Substitutions in a helical minibinder against a thioredoxin-like protein from Adineta steineri

A tyrosine projects from a helix of the target, a thioredoxin-like protein from Adineta steineri, at a site that also includes neighboring loops rich in proline and glutamate. The binder is a helical protein of 63 residues. All structures and binding outcomes described here come from a predictive model, and none is measured.

Target sequence: MPPKPAPNPSICFARLGSIDAIEQEKQTQDKLVVLLLNIENPERASLEYRMVNWGQNFEHSHPVKLCKYIYTPDDPEAAANVTKALNINHQPTVIFLNNGKELDRITDFNESDPNRSHPLETDKIDQDEQRVKDKTIQLCDNVGK

Starting binder sequence: HMSLDELIDRFIRDISKNFNLSEEDKEELRRRLYEALEPKIDKYSEQYLVKMAMRVFLDFLDQ

Co-folded model of the target and the binder:
């Protein structure tokens, strides 16, 4: 281990605090940025957990960086700026960013459906996770070309 | 029939398969899980309690 041990470098799902931080990551050229926008409650935790879990290994083998912005009541101005700048209408939402551009987004996850009272079914969250994985692989194939 | 301690132990064991948590980290996470889940163990399904545990863990990682 290096002189300063890190708990686990592969568990860094970068939490961004502002639209400025998001715009900075958006400029990344050598990696696809996969940005999760989510609210802080148990009803919306499953996709976020799944992304932390598979993403740590995926970042080692693919030119991908996972980032997140989590809505909290602590900074409503930042939340409003992010929502307005990115036109966010659903949580969770995943946005794919590279080279200063948004390449795609997913807004219709089973977990983001406001009419679903208890989306606890494993197969539905498996579908949500697989959609993120598939789009990530599709888009990262062209990074750096 | 699963006790709170068993639920927490299983959750920590499951996440330890993919995350290299120190014993100090596991002890702190267990404390946070107990604090969050104990008042709710009899009010919610196991599935929902696992989602609450996921939220606690995600907040723990953000530290």
């Amino acid at each position: 281990m290096p002189p300063k041990p890190a708990p686990n470098p592969s568990i860094c799902f970068a939490r961004l605090g502002s639209i400025d931080a998001i715009e900075q990551e958006k400029q990344t050229q050598d990696k696809l940025v996969v940005l999760l926008l989510n609210i802080e409650n148990p009803e919306r935790a499953s996709l976020e957990y799944r992304m932390v879990n598979w993403g740590q290994n995926f970042e080692h083998s693919h030119p991908v960086k996972l980032c997140k912005y989590i809505y909290t009541p602590d900074d409503p101005e930042a939340a409003a700026n992010v929502t307005k700048a990115l036109n966010i209408n659903h949580q969770p939402t995943v946005i794919f960013l590279n080279n200063g551009k948004e390449l795609d987004r997913i807004t219709d996850f089973n977990e983001s459906d406001p009419n679903r009272s208890h989306p606890l079914e494993t197969d539905k969250i498996d579908q949500d996770e697989q959609r993120v994985k598939d789009k990530t692989i599709q888009l990262c194939d062209n990074v750096g070309k | 029939h699963m006790s709170l301690d068993e639920l927490i132990d299983r959750f920590i064991r499951d996440i330890s398969k993919n995350f290299n948590l120190s014993e100090e980290d596991k002890e702190e996470l267990r404390r946070r899980l107990y604090e969050a889940l104990e008042p709710k163990i009899d009010k919610y399904s196991e599935q929902y309690l696992v989602k609450m545990a996921m939220r606690v863990f995600l907040d723990f990682l953000d530290q």

In the starting complex, binder Ile15, Met54, Phe57 and Leu58 surround that tyrosine, target Tyr49. Binder Tyr48, Lys51 and Met52 lie against target Pro42, while binder Arg55 and Asp62 form salt bridges. Each mutant is made from the running best, initially the starting design, and compared with it. Substitutions always refer to the binder.

The F19Y, L58N mutant is strongly disfavored by the calculation and is discarded. Binder Phe19, in a loop, originally rests on target Val52 and Gln56, and Leu58, in helix 3, on target Ala45, Glu48 and Tyr49. The mutant cannot be placed reliably, so its contacts are unknown. Both substitutions bring polar groups to largely nonpolar contacts, and either could be responsible.

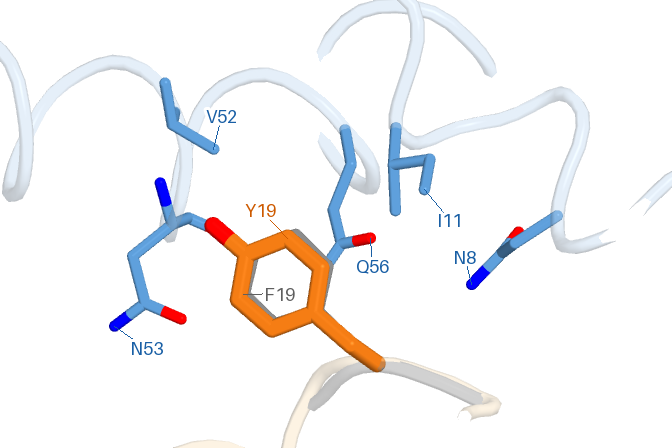
F19Y overlaid on the earlier design's pose near target Val52, Asn53 and Gln56, with the old side chain gray, the new one orange and target residues blue. Here and below, any dashes link polar atoms that lie close in one sampled model; the text follows the consensus of the predictions, so the two can differ.

N18Q with Y48R is predicted to be deleterious and is not retained. Binder Gln18, in helix 1, preserves the hydrogen bonds to target Asn53 and Gln56 and adds one to Tyr49. Binder Arg48, in helix 3, trades ring packing on target Pro42 and Glu43 for a salt bridge with Glu43, and Lys51 leaves Pro42 for target Glu121. The added polar contacts may not repay the packing lost on the proline.

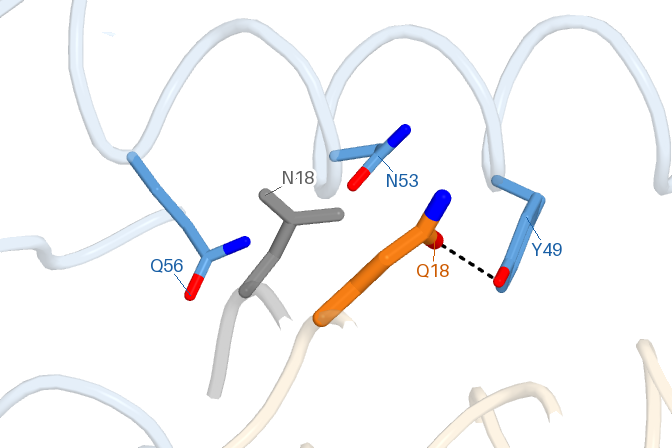
N18Q beside target Tyr49, Asn53 and Gln56.

Combining K51L and D62Y gives what is expected to be a much weaker binder, which is dropped. Binder Lys51 had touched target Pro42, and Asp62 had formed salt bridges with target Arg15 and Lys68. No dependable pose emerges. Tyrosine cannot supply the charge for those bridges, a plausible cause that this pair does not isolate.

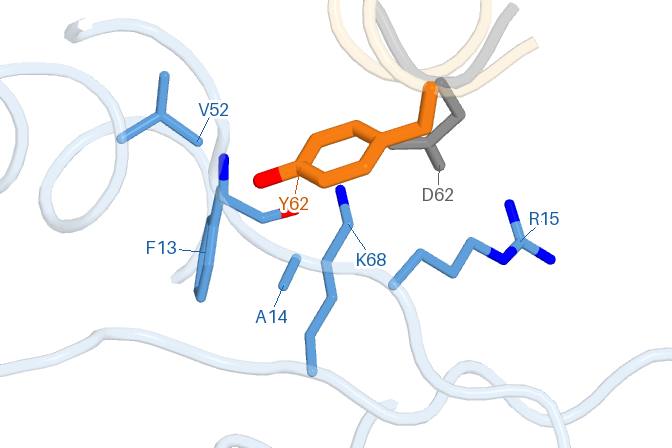
D62Y overlaid on the earlier design's pose, near target Arg15, Val52 and Lys68.

The I15V, E28S mutant is favored by the calculation and becomes the running best. Binder Val15, in helix 1, still contacts target Tyr49 despite having one carbon fewer, and nearby Phe19 gains contact with target Asn53. Position 28, in helix 2, goes from no stable contact to grazing target Lys4. These small shifts do not clearly explain the gain.

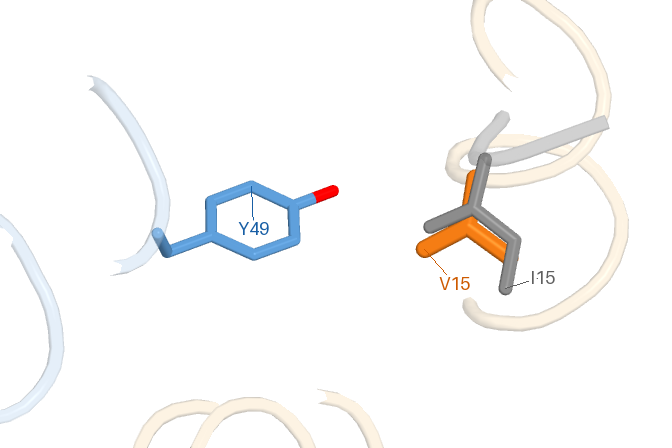
I15V next to target Tyr49.

D25S together with R55K is expected to weaken binding, and neither is kept. Binder Ser25 loses the aspartate's faint contacts near the target's N terminus. Binder Lys55, in helix 3, touches target Glu40 and Pro42 but lacks the arginine's salt bridge with Glu48. The shorter side chain may fit this groove less well, though the charge pair alone need not be the cause.

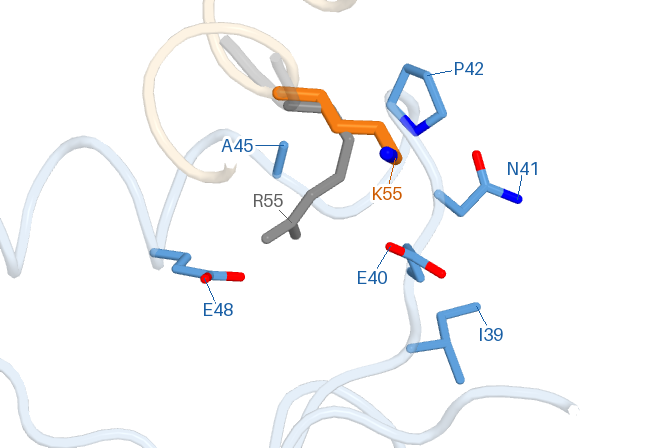
R55K among target Glu40, Asn41, Pro42 and Glu48.

The calculation disfavors M54Q with D59Y, leaving the running best unchanged. In helix 3, binder Met54 packs against target Ser46 and Tyr49, whereas Gln54 keeps only Tyr49. Binder Tyr59 removes a negative charge near target Glu40 but makes little contact with it. A polar amide beside the target's aromatic ring may cost more than that relief provides.

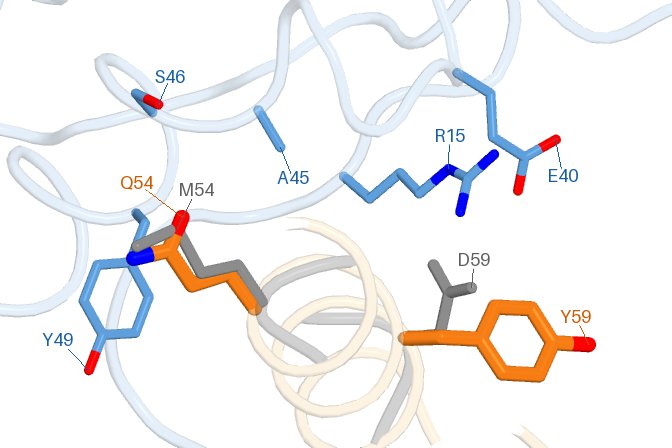
M54Q and D59Y with target Glu40, Ser46 and Tyr49.

S28Y plus Y48F is predicted to be neutral and is not carried forward. Binder Tyr28 makes no lasting contact, where serine only brushed target Lys4. Binder Phe48 covers target Pro42 and Glu43 as tyrosine does, suggesting that the ring matters more than its hydroxyl.

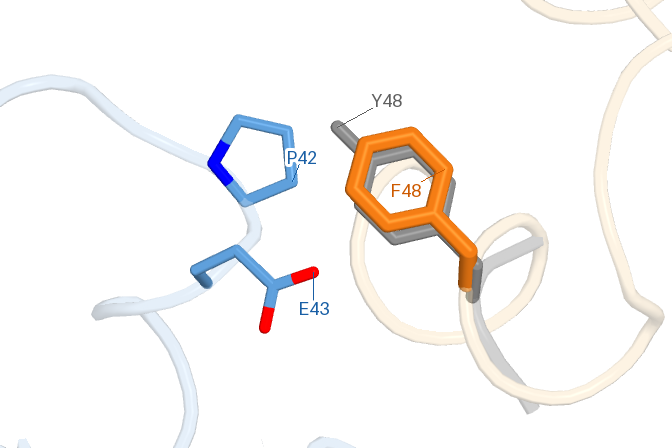
Y48F against target Pro42 and Glu43.

The M54I, D59N mutant is expected to be a stronger binder and takes over as the running best. Binder Ile54 retains target Tyr49 and exchanges Ser46 for Ala45, a nonpolar partner suited to its branched side chain. Binder Asn59 replaces a like-charge approach to target Glu40 with a hydrogen bond. Both changes are chemically reasonable, and their contributions cannot be separated.

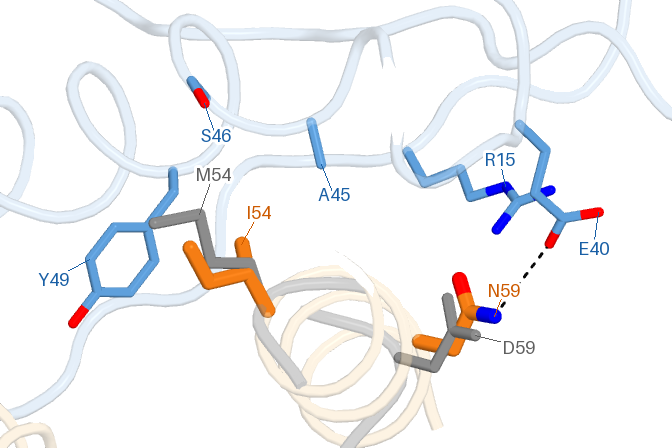
M54I and D59N with target Glu40, Ala45, Ser46 and Tyr49.

F19L with L58P is predicted to be highly deleterious and is rejected. The model finds no trustworthy arrangement to replace the contacts of binder Phe19 with target Val52, Asn53 and Gln56, or of Leu58 with target Ala45, Glu48 and Tyr49. Proline lacks a backbone amide hydrogen and may distort helix 3, while leucine offers less surface than phenylalanine.

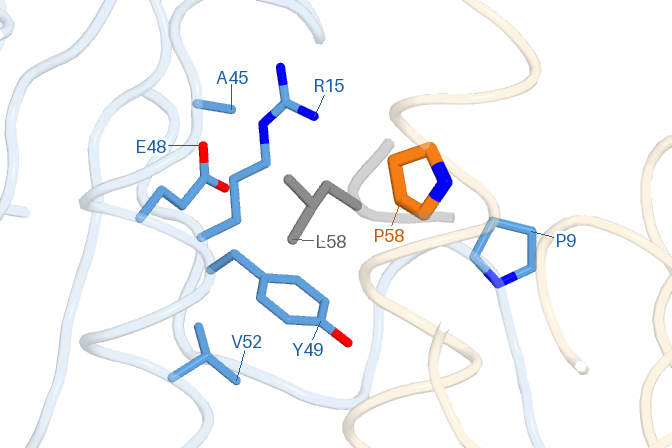
L58P near target Ala45, Glu48, Tyr49 and Val52.

The K51F mutant is expected to be a weaker binder and is set aside. Binder Phe51 extends the lysine's contact with target Pro42 to Glu43 and Pro119. However, binder Tyr48 loses its contact with Glu43, and Asn59 its hydrogen bond to target Glu40. The bulky ring appears to win contacts at the expense of other residues.

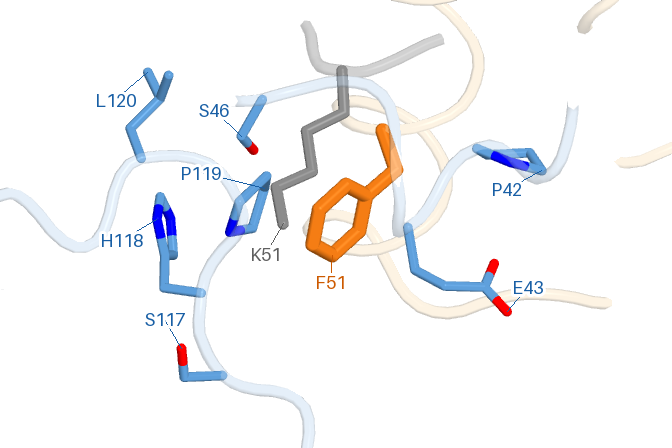
K51F among target Pro42, Glu43 and Pro119.

R55M makes essentially no difference to predicted binding, so arginine stays. Binder Met55 gives up the salt bridge with target Glu48 and the contact with Ala45, and lies along target Glu40, Asn41 and Pro42. Binder Lys51 meanwhile pairs with target Glu43. The Glu48 bridge therefore seems dispensable when other contacts compensate.

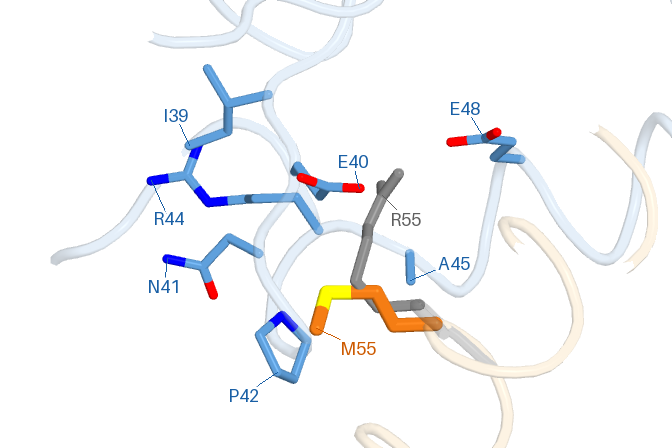
R55M beside target Glu40, Asn41, Pro42 and Glu48.

The N18Q, L58F mutant is heavily disfavored by the calculation and goes no further. Binder Asn18 had a backbone hydrogen bond to target Gln56, and Leu58 sat among target Ala45, Glu48 and Tyr49, but the mutant's placement is too uncertain to interpret. Because the earlier Gln18 mutant kept a defined pose, crowding by Phe58 is the likelier cause.

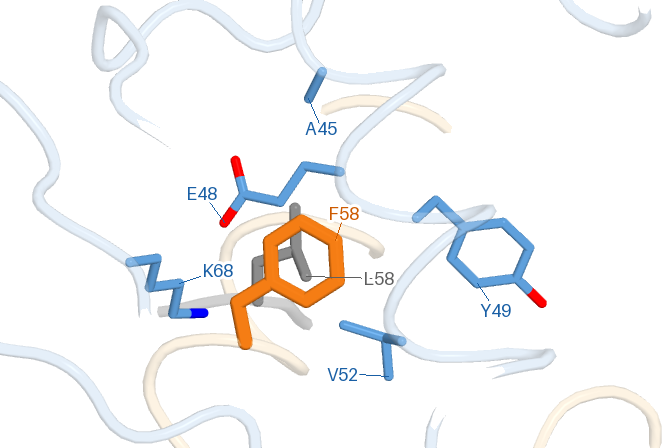
L58F near target Ala45, Glu48, Tyr49 and Val52.

Pairing K51R with L61A is predicted to be deleterious, and the running best stands. Binder Arg51 keeps target Pro42, reaches Pro119 and hydrogen bonds to the backbone of Leu120. Near the end of helix 3, Ala61 touches target Pro9 where leucine grazed Val52. Binder Val15 loses target Tyr49, which may outweigh the new contacts.

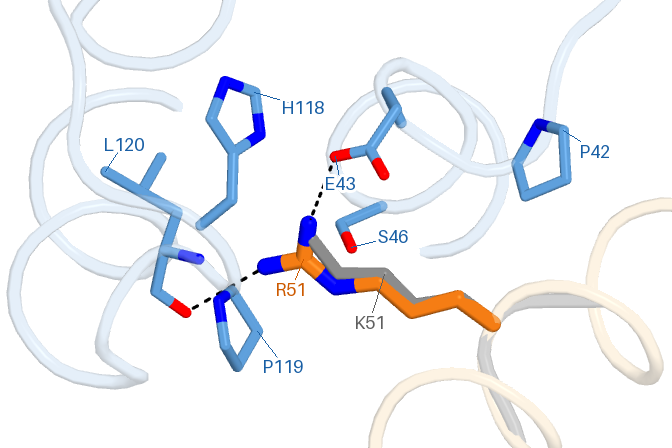
K51R with target Pro42, Pro119 and Leu120.

N18D with K51L is predicted to be beneficial, and this mutant is the new running best. Binder Asp18 keeps the backbone hydrogen bond to target Gln56 and adds packing and a hydrogen bond with Asn53. Binder Leu51 spans target Pro42 and Pro119, where lysine touched only Pro42. A medium-sized aliphatic group plausibly suits the two proline rings, although credit remains shared. Its tolerance here also points to D62Y as the problem in the earlier Leu51 mutant.

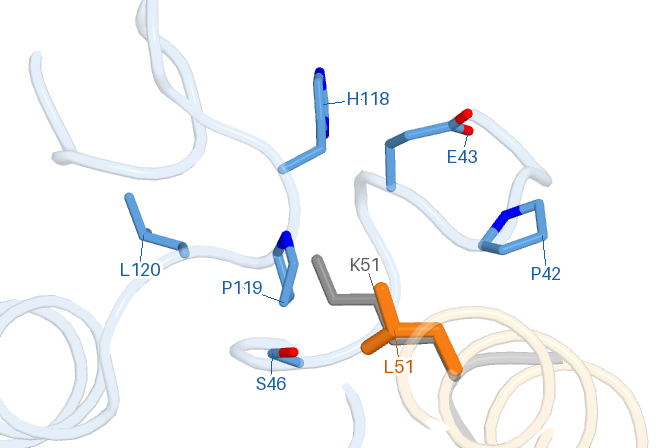
K51L near target Pro42, Glu43 and Pro119.

The F57L, N59Y mutant is expected to bind about as well as the running best and is not adopted. Binder Leu57, in helix 3, maintains the phenylalanine's contact with target Tyr49. Binder Tyr59 packs against target Glu40 and hydrogen bonds to it, where asparagine makes only marginal contact in the running best. Both positions seem to allow alternatives, unless opposing effects cancel.

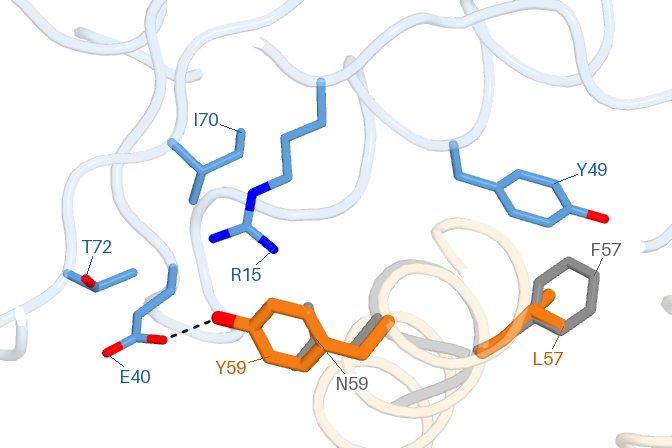
N59Y and F57L with target Arg15, Glu40 and Tyr49.

L51A with R55A is predicted to weaken binding greatly and is discarded. Both alanines touch only target Pro42, so the contacts with Pro119 and Glu40 and the salt bridge with Glu48 disappear. Binder Tyr48 also loses target Pro42, and Ile54 loses target Ala45. Removing two long side chains probably leaves this face of helix 3 underpacked.

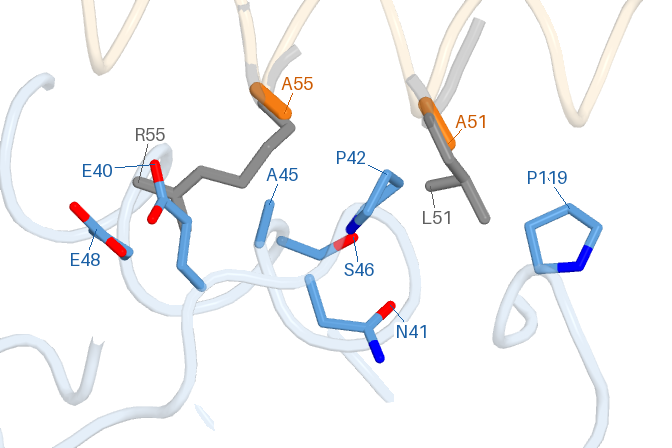
R55A and L51A with target Glu40, Pro42, Glu48 and Pro119.

The calculation strongly disfavors I54N, and isoleucine remains. Binder Asn54 only skims target Ala45 and Tyr49, both of which Ile54 packs against. This single substitution agrees with the Gln54 mutant and supports a need for nonpolar bulk at this position.

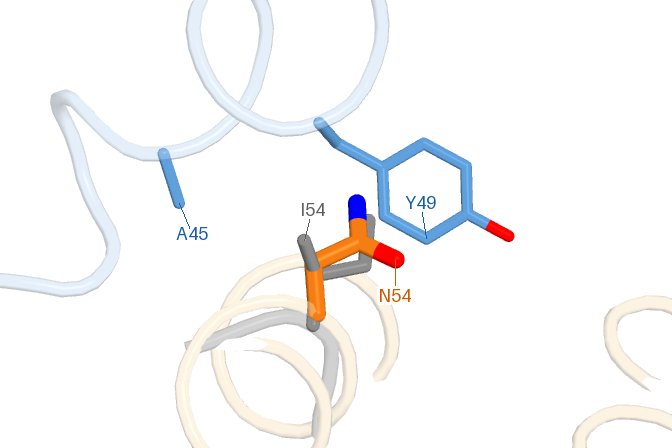
I54N beside target Ala45 and Tyr49.

The A53G mutant is expected to be a stronger binder and becomes the running best. Neither alanine nor glycine at this helix 3 position holds a contact with the target, though binder Asp18 gains a hydrogen bond to target Tyr49. Glycine usually destabilizes helices, and direct contacts do not explain the result. A small adjustment of the binder's own packing is possible.

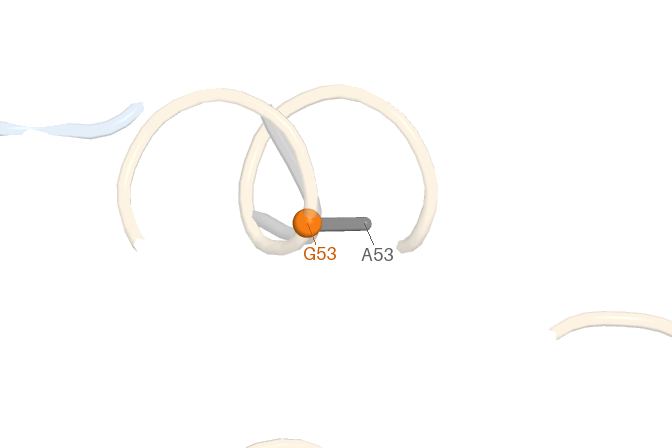
A53G, with no target residue close enough to be drawn.

The best design overall carries I15V, N18D, E28S, K51L, A53G, M54I and D59N. Its interface is modelled with confidence, and it is predicted to be a much stronger binder than the starting design.

Final binder sequence: HMSLDELIDRFIRDVSKDFNLSEEDKESLRRRLYEALEPKIDKYSEQYLVLMGIRVFLNFLDQ

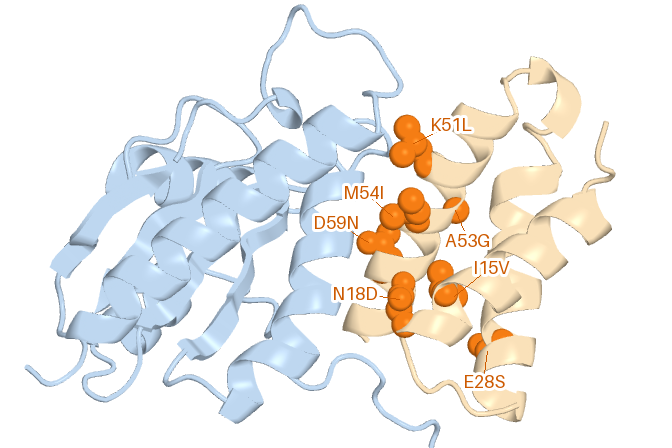
The final complex, with the target pale blue, the binder pale orange and side chains that differ from the start shown as orange spheres.

The predictions favor a binder that surrounds target Tyr49 and Ala45 with nonpolar side chains, here Val15, Phe19, Ile54, Phe57 and Leu58. Binder position 54 has the clearest preference, for a hydrophobic residue over an amide. Phe19 and Leu58 are best preserved, since every mutant altering either loses a reliable pose, although each carries a second substitution. Against target Pro42 and Pro119, the calculation favors an aromatic ring at binder position 48 and leucine at 51, where phenylalanine, or arginine in the pairing tested, fares worse despite added contacts.

Around this core, the predictions favor a short hydrogen-bonding residue such as aspartate at binder position 18, facing target Asn53, and an uncharged hydrogen-bond donor at 59, facing target Glu40. Arginine or methionine serves at binder position 55, and aspartate at 62 complements target Arg15 and Lys68. The changes to avoid, on these predictions, are polar groups in the nonpolar core, proline or a large ring at 58, truncation of 51 and 55 together, and probably loss of the negative charge at 62.